# Design review: a minibinder against a Desulfobulbaceae CULT domain

The starting design is a helical minibinder of 65 residues, modelled with its first and third helices lying across strands and loops of a CULT domain-containing protein from Desulfobulbaceae.

Target sequence, possibly a single domain of the protein: MRGEPAGRRDETVLSDDREEEREGENPGIFCRTCAHRISSDNDRIAVNGSHTHTFFNPAGLVFELGCFRRAPGCLVSSEASNQFTWFAGYSWRPAFCARCAGHLGWRFEKVDHAFFSLILANLKNG

Starting binder: SNAERIVEKLAPIFPEEQHPQVKPIIEKVIKENEIKSQEDYIKVLLKALAEILRVLKEQQEAKQQ

Structure prediction before any mutation:
Amino acid sequence: MRGEPAGRRDETVLSDDREEEREGENPGIFCRTCAHRISSDNDRIAVNGSHTHTFFNPAGLVFELGCFRRAPGCLVSSEASNQFTWFAGYSWRPAFCARCAGHLGWRFEKVDHAFFSLILANLKNG
Amino acid sequence: SNAERIVEKLAPIFPEEQHPQVKPIIEKVIKENEIKSQEDYIKVLLKALAEILRVLKEQQEAKQQ
């Protein structure tokens, strides 16, 4: 028991109570322009078998996207659209940084599921 | 200007053929809503976006009837 490192997760001693390393290592995902916290590494998910997706919009712009279950640092449009959706069965709402209004991606939603696809070039790891 | 900044942020979301419809909507919303802070700017940007999406959705539905 005492050989068990109760303070081992502390600065000088190996932590006790095998708390998840992932909780102590949940780095933020930030707006590249203004450093506002947008999401976290633990919020990354795979959709259709991949976390990352590359799509073109109708204007021919290329987006490399990461999928996240939540993006609390975003504000989304109050109106949704299903036109030209990249994820079959989902409607989308453009999502913007709540601090600087930078366009960061889209929230995709259907009746019982939603996720964010965020433009990786507009984010930075913390 | 705020109008130019909002147009630059929102217009690329839409194909260029829709820009003649998009820009006037943005300008109208900005004219009708005073922007005196960053918070106002974000609210007006989102209001303009919602209006654009509403107008485009109505047009698409009318074409498919």
């Amino acid at each position: 028991m005492r050989g068990e490192p109760a303070g081992r997760r502390d600065e000088t001693v190996l932590s006790d109570d095998r708390e998840e390393e992932r909780e102590g290592e949940n780095p933020g995902i930030f707006c590249r322009t203004c450093a506002h916290r947008i999401s976290s590494d633990n919020d990354r998910i795979a959709v259709n078998g991949s976390h990352t997706h590359t799509f073109f919009n109708p204007a021919g712009l290329v987006f490399e996207l990461g999928c996240f279950r939540r993006a609390p640092g975003c504000l989304v449009s109050s109106e949704a659209s299903n036109q030209f959706t990249w994820f079959a069965g989902y409607s989308w709402r453009p999502a913007f940084c709540a601090r600087c209004a930078g366009h960061l991606g889209w929230r995709f939603e259907k009746v019982d599921h939603a996720f964010f696809s965020l433009i990786l070039a507009n984010l930075k790891n913390g | 200007s705020n109008a130019e900044r909002i147009v630059e942020k929102l217009a690329p979301i839409f194909p260029e053929e829709q820009h003649p419809q998009v820009k006037p909507i943005i300008e109208k919303v900005i004219k009708e809503n005073e922007i005196k802070s960053q918070e106002d700017y974000i609210k007006v940007l989102l209001k303009a976006l919602a209006e654009i999406l509403r107008v485009l959705k109505e047009q698409q539905e009318a074409k498919q009837q």

The target's Phe96 sits at the center of the interface, surrounded by the binder's Leu10, Ile13, Leu45, Leu46 and Leu49. Helix 3 runs from the target loop bearing Arg99 and Ala101, over this hydrophobic patch, to the target's Glu79 and Gln83. All structures and binding effects here are model predictions, and experiments could show otherwise.

## Round 1: K9Q, Q38Y, Q60E

Together, K9Q, Q38Y and Q60E are predicted to destabilize the complex severely. In the starting binder, Lys9 rests against target Ala101, Gln38 hydrogen-bonds to the backbone of target Arg99, and Gln60 meets target Gln83. The variant cannot be placed reliably, and no single substitution can be blamed. The starting design remains the reference, the best design so far.

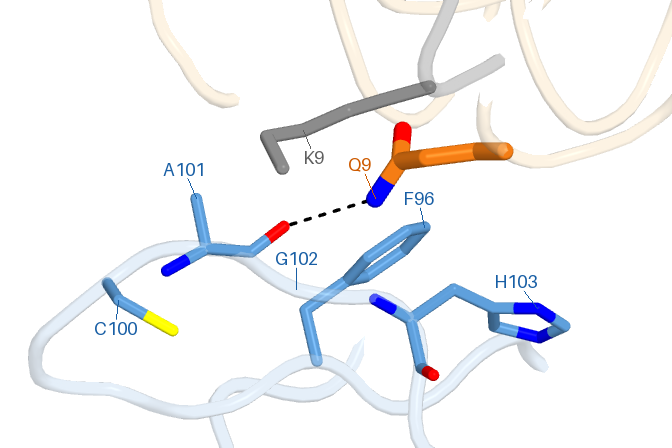
K9Q is shown near target Phe96, Ala101 and His103, with the old side chain gray, the new one orange and target residues blue. Here and below, any dashes link polar atoms that lie close in one sampled model; only those that persist from model to model count as bonds in the text.

## Round 2: F14H, L46F, L53A

The combination of F14H, L46F and L53A is predicted to destabilize the complex greatly and is dropped. Binder Phe14 only grazes target Ala59, but Leu46 covers target Leu75 and Phe96, and Leu53 covers target Glu79 and Trp92. Enlarging one leucine while truncating the other may spoil the fit of helix 3, although there is no dependable bound model to show it.

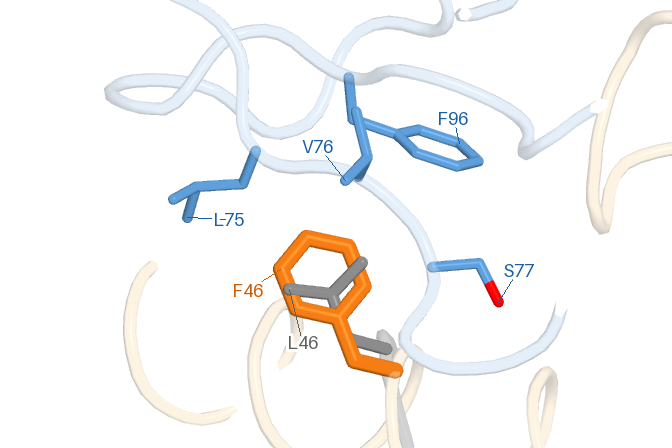
L46F, with the variant overlaid on the earlier design's pose, appears beside target Leu75, Val76, Ser77 and Phe96.

## Round 3: Y41M

Y41M is predicted to destabilize the complex, so tyrosine stays. Early in binder helix 3, Tyr41 leans on target Ala101, whereas methionine finds no lasting partner. Binder Gln38 also loses its hydrogen bond to the target's Arg99 backbone, suggesting that the tyrosine helps seat this end of the helix.

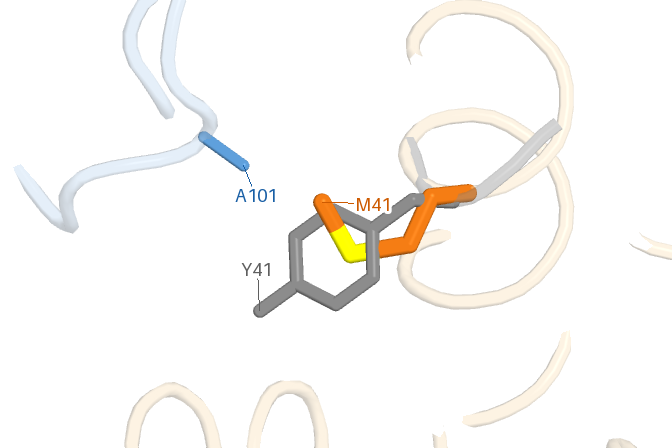
Y41M is shown with target Ala101.

## Round 4: L46M

L46M is predicted to stabilize the complex and becomes part of the reference. In the middle of helix 3, methionine keeps leucine's contacts with target Leu75 and Phe96 and also reaches Val76. Its flexible, unbranched chain probably follows this strand surface more closely. A salt bridge also appears between binder Lys57 and target Glu79, and may contribute.

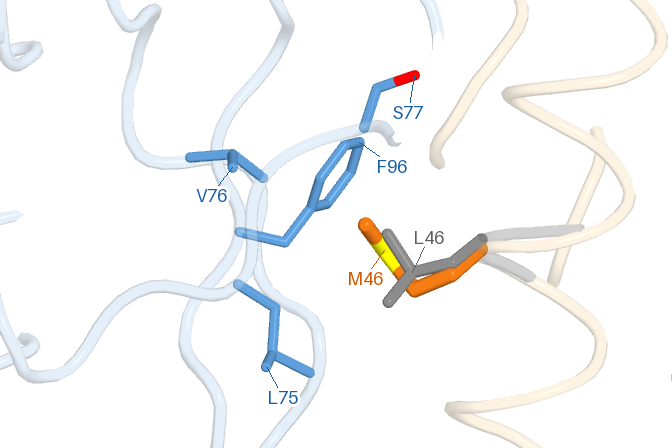
L46M is shown among target Leu75, Val76, Ser77 and Phe96.

## Round 5: M46F

A large destabilization is predicted for M46F, and methionine is retained. Where binder Met46 fits against target Leu75, Val76 and Phe96, the phenylalanine variant has no trustworthy placement. Both side chains are hydrophobic, so the broad, rigid ring is the likely difficulty. It may also have contributed in round 2.

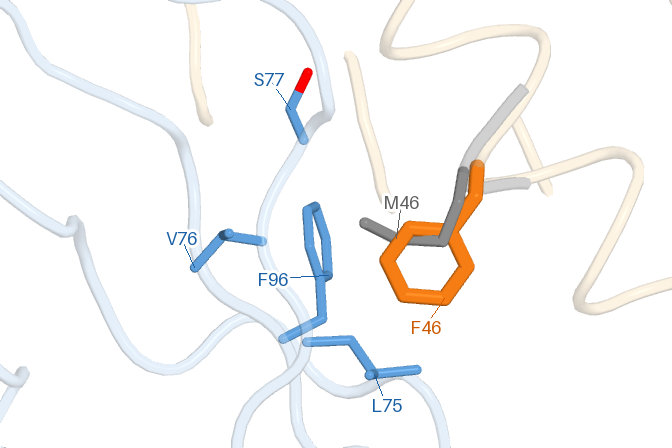
Target Leu75, Val76, Ser77 and Phe96 frame M46F.

## Round 6: L10Y, F14Q, R54A

Making L10Y, F14Q and R54A at once is predicted to destabilize the complex sharply, and none is kept. In the reference, binder Leu10 lies against target Phe96, while Phe14 and Arg54 merely brush target Ala59 and Glu79, respectively. Tyrosine could crowd the central patch, but the variant's position is uncertain and the effects cannot be separated.

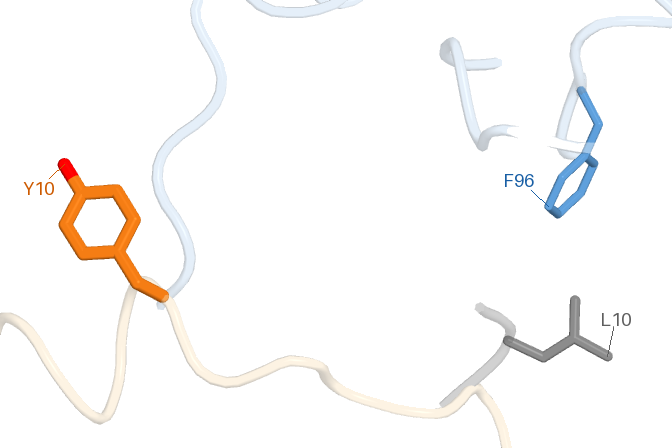
L10Y appears next to target Phe96, with the variant superimposed on the earlier design's pose.

## Round 7: R54M

R54M is predicted to destabilize the complex and is set aside. On helix 3, methionine makes fuller contact with target Glu79 than arginine does, so packing does not explain the result. Losing a positive charge near that acidic side chain is one possible cause.

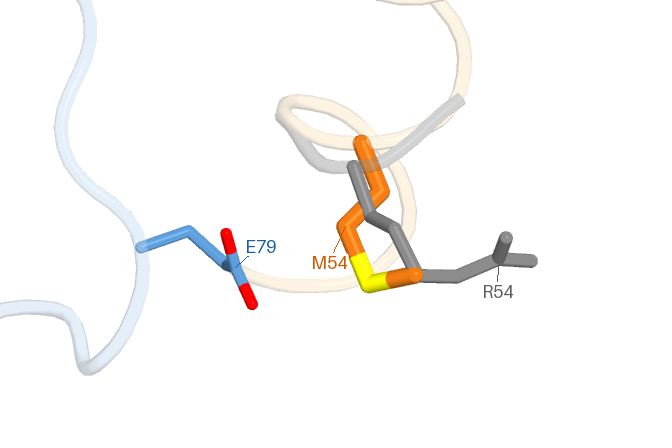
R54M is shown alongside target Glu79.

## Round 8: Y41W

The prediction for Y41W is a less stable complex, leaving the reference unchanged. Binder Tyr41 now only skims target Ala101, and tryptophan sits more fully against it. The contacts offer no clear reason for the loss, but neither a larger ring nor a flexible methionine has matched tyrosine here.

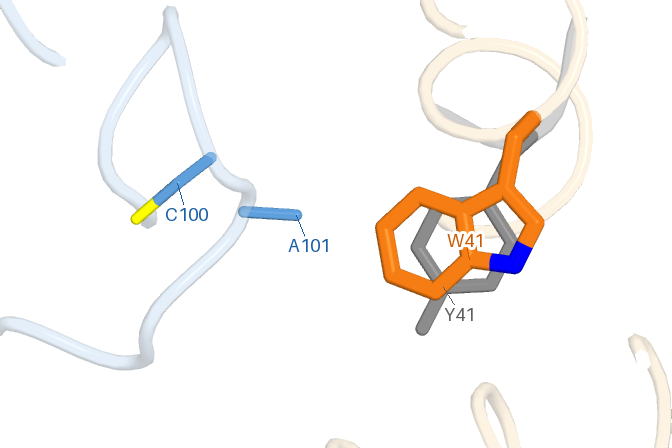
Y41W is shown by target Cys100 and Ala101.

## Round 9: K9N, Q21T, A50N

Jointly, K9N, Q21T and A50N are predicted to stabilize the complex, and all three enter the reference. On helix 1, Lys9 simply touches target Ala101, whereas Asn9 hydrogen-bonds to the backbone of target Ala101 and His103 and contacts Phe96. On helix 3, Asn50 keeps alanine's contact with target Glu79 and adds hydrogen bonds to the target's Ser78 side chain and the backbone of Ser78 and Glu79. Binder position 21 has no persistent target contact before or after.

Elsewhere, binder Gln18 gains a hydrogen bond to target Gln83, binder Tyr41 settles back against target Ala101, and binder Leu53 loses contact with target Pro94. Asparagine's amide can both donate and accept hydrogen bonds, which suits exposed loop backbone. That plausibly underlies the gain, though this round isolates no substitution.

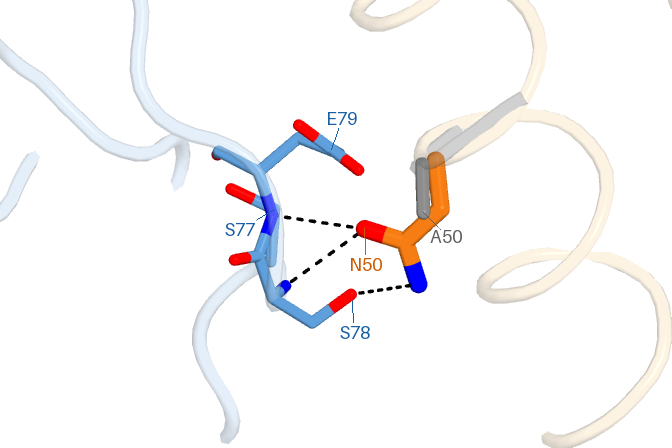
A50N is shown with target Ser77, Ser78 and Glu79.

## Round 10: Q18S, L53I, L56H

As a set, Q18S, L53I and L56H are predicted to destabilize the complex and are not adopted. Target Gln83 loses its hydrogen bonds with binder residue 18, the backbone of binder residue 56 and binder Gln60. Ile53 keeps target Glu79 but trades Trp92 for Pro94, and binder Met46 parts from target Phe96. Either the polar losses or the shifted packing could be responsible.

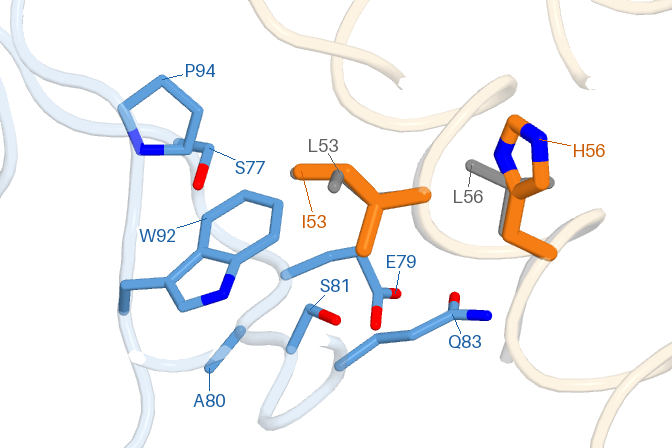
L53I and L56H are shown with target residues including Glu79, Gln83, Trp92 and Pro94.

## Round 11: N50I

N50I is predicted to destabilize the complex heavily, so asparagine remains. Isoleucine's side chain cannot reproduce the hydrogen bonds from binder Asn50 to target Ser78 and Glu79, and no reliable bound arrangement emerges. This points to a need for a polar partner at that loop.

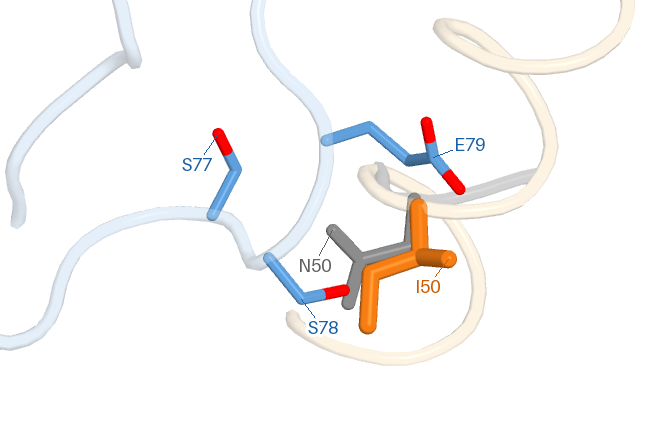
N50I, with the variant laid over the earlier design's pose, is shown near target Ser77, Ser78 and Glu79.

## Round 12: L49F

With L49F, the complex is predicted to be far less stable, and the reference stands. Binder Leu49 lies over target Ser77, Pro94 and Phe96, while phenylalanine exchanges Phe96 for Trp92. Binder Ile13 makes the same exchange, and hydrogen bonds disappear between binder Asn50 and the target's Ser78 backbone and between binder Gln18 and target Gln83. Although binder Ile42 and Met46 pick up contacts, the ring seems to push the interface out of register.

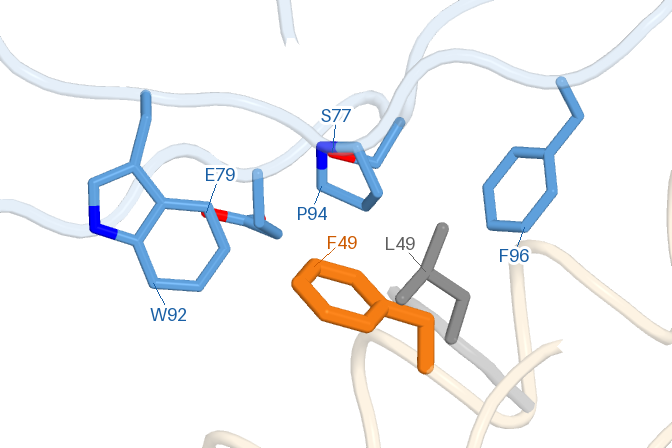
L49F is shown amid target Ser77, Glu79, Trp92, Pro94 and Phe96.

## Round 13: E16K, E17F, L49M

E16K, E17F and L49M together leave predicted stability essentially unchanged and are not carried forward. On binder helix 2, Lys16 grazes target Ala59 as glutamate did, and Phe17 gains only a glancing contact with target Phe84. Met49 keeps target Pro94 and Phe96 but releases Ser77, while binder Leu45 gains target Ala101 and binder Leu53 regains target Pro94. Methionine appears tolerated, though opposing effects could be cancelling.

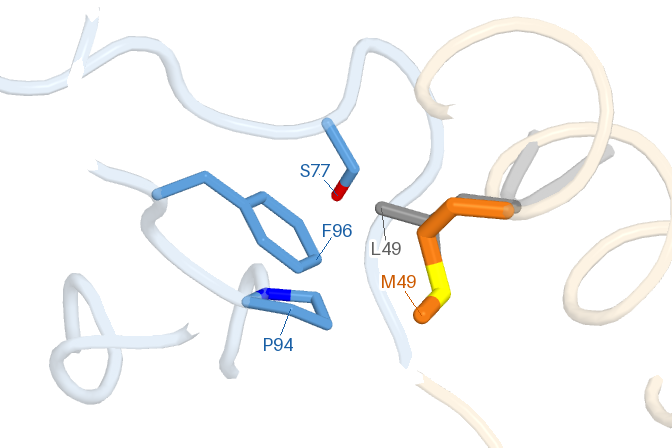
L49M is shown with target Ser77, Pro94 and Phe96.

## Round 14: N50Q

N50Q is predicted to destabilize the complex strongly and is discarded. Glutamine still touches target Glu79 but makes none of asparagine's hydrogen bonds to Ser78 and Glu79. The extra methylene probably carries the amide out of position. Taken with N50I, this suggests that the site requires both polarity and a particular reach.

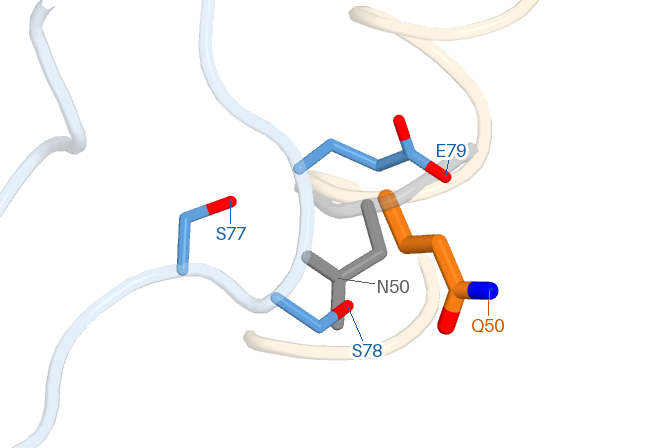
Target Ser77, Ser78 and Glu79 are drawn around N50Q.

## Round 15: I13T

For I13T, the predicted destabilization is large, and isoleucine is kept. From helix 1, Ile13 presses against target Pro94, Phe96 and His103. Threonine makes only faint contacts, none with Phe96, and binder Asn9 loses its hydrogen bond to the target's His103 backbone. Both side chains are beta-branched, so the loss likely reflects threonine's smaller size and polar hydroxyl.

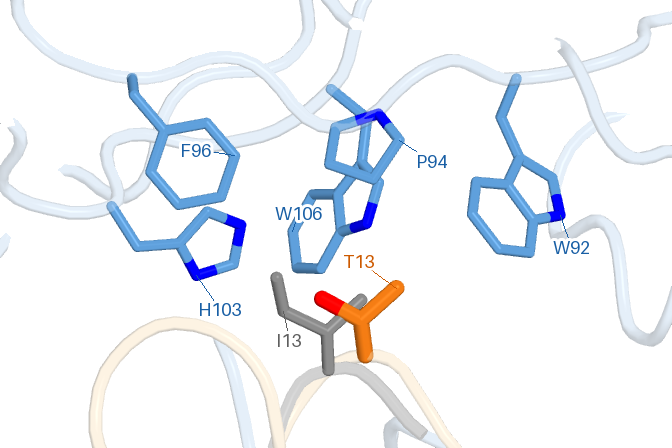
I13T is shown among target Trp92, Pro94, Phe96, His103 and Trp106.

## Round 16: M46Y

M46Y is predicted to destabilize the complex severely, so methionine again stays. Tyrosine keeps contact with target Leu75 and Val76 and even hydrogen-bonds to their backbone. However, it leaves target Phe96, and binder Gln38 loses its bond to the target's Arg99 backbone. As with phenylalanine, an aromatic ring seems to fit poorly here, and the new hydrogen bonds do not compensate.

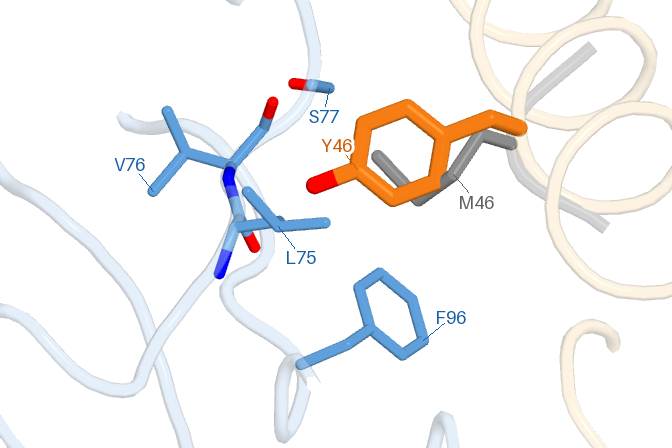
M46Y is shown beside target Leu75, Val76, Ser77 and Phe96.

## Round 17: L49I

L49I is predicted to stabilize the complex and joins the reference. Isoleucine holds target Pro94 and Phe96 and gives up Ser77, while binder Leu45 reaches target Ala101 and binder Leu53 reaches target Pro94. Branching nearer the backbone may let helix 3 settle more snugly. The variant containing L49M shows the same contact changes without a gain, however, so they are not a full explanation.

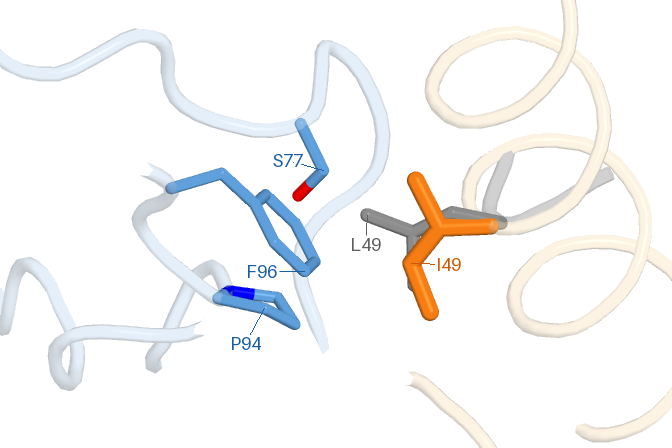
L49I is shown next to target Ser77, Pro94 and Phe96.

## The resulting design: K9N, Q21T, L46M, L49I, A50N

The best design overall is predicted to form a far more stable complex than the starting design, and its interface is modelled with confidence.

Final binder: SNAERIVENLAPIFPEEQHPTVKPIIEKVIKENEIKSQEDYIKVLMKAINEILRVLKEQQEAKQQ

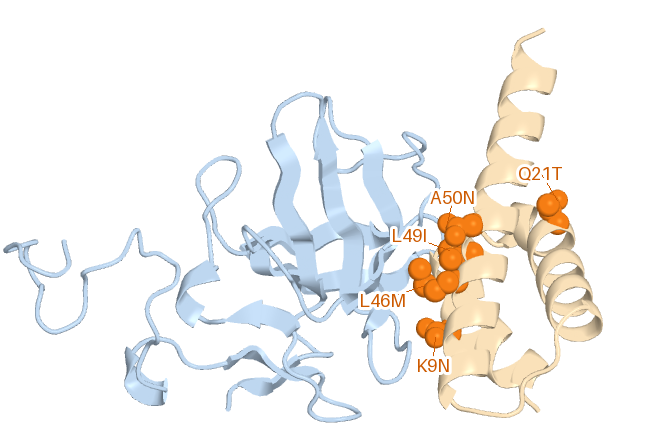
The whole final complex is shown with the target pale blue, the binder pale orange and side chains that differ from the start as orange spheres.

## What this target wants from a binder

The predictions favor an aliphatic core over the target's Trp92, Pro94 and Phe96, supplied by binder Leu10, Ile13, Leu45, Met46, Ile49 and Leu53. Shape matters within that core: flexible methionine does best at position 46, and isoleucine does best at 13 and 49 among the residues tried.

Around the core, they favor amides that hydrogen-bond to the target's loops. Binder Asn50, facing target Ser78 and Glu79, has the clearest support. Binder Asn9, Gln38 and Gln60 also make modelled hydrogen bonds, though their positions were never varied alone. Binder Tyr41 and Arg54 are worth keeping despite their modest contacts.

The predictions disfavor aromatic rings at binder positions 46 and 49, a smaller polar residue at 13, and a longer or nonpolar replacement for Asn50. New contacts deserve caution when they come at the cost of covering target Phe96 or of the hydrogen bonds to the surrounding loops.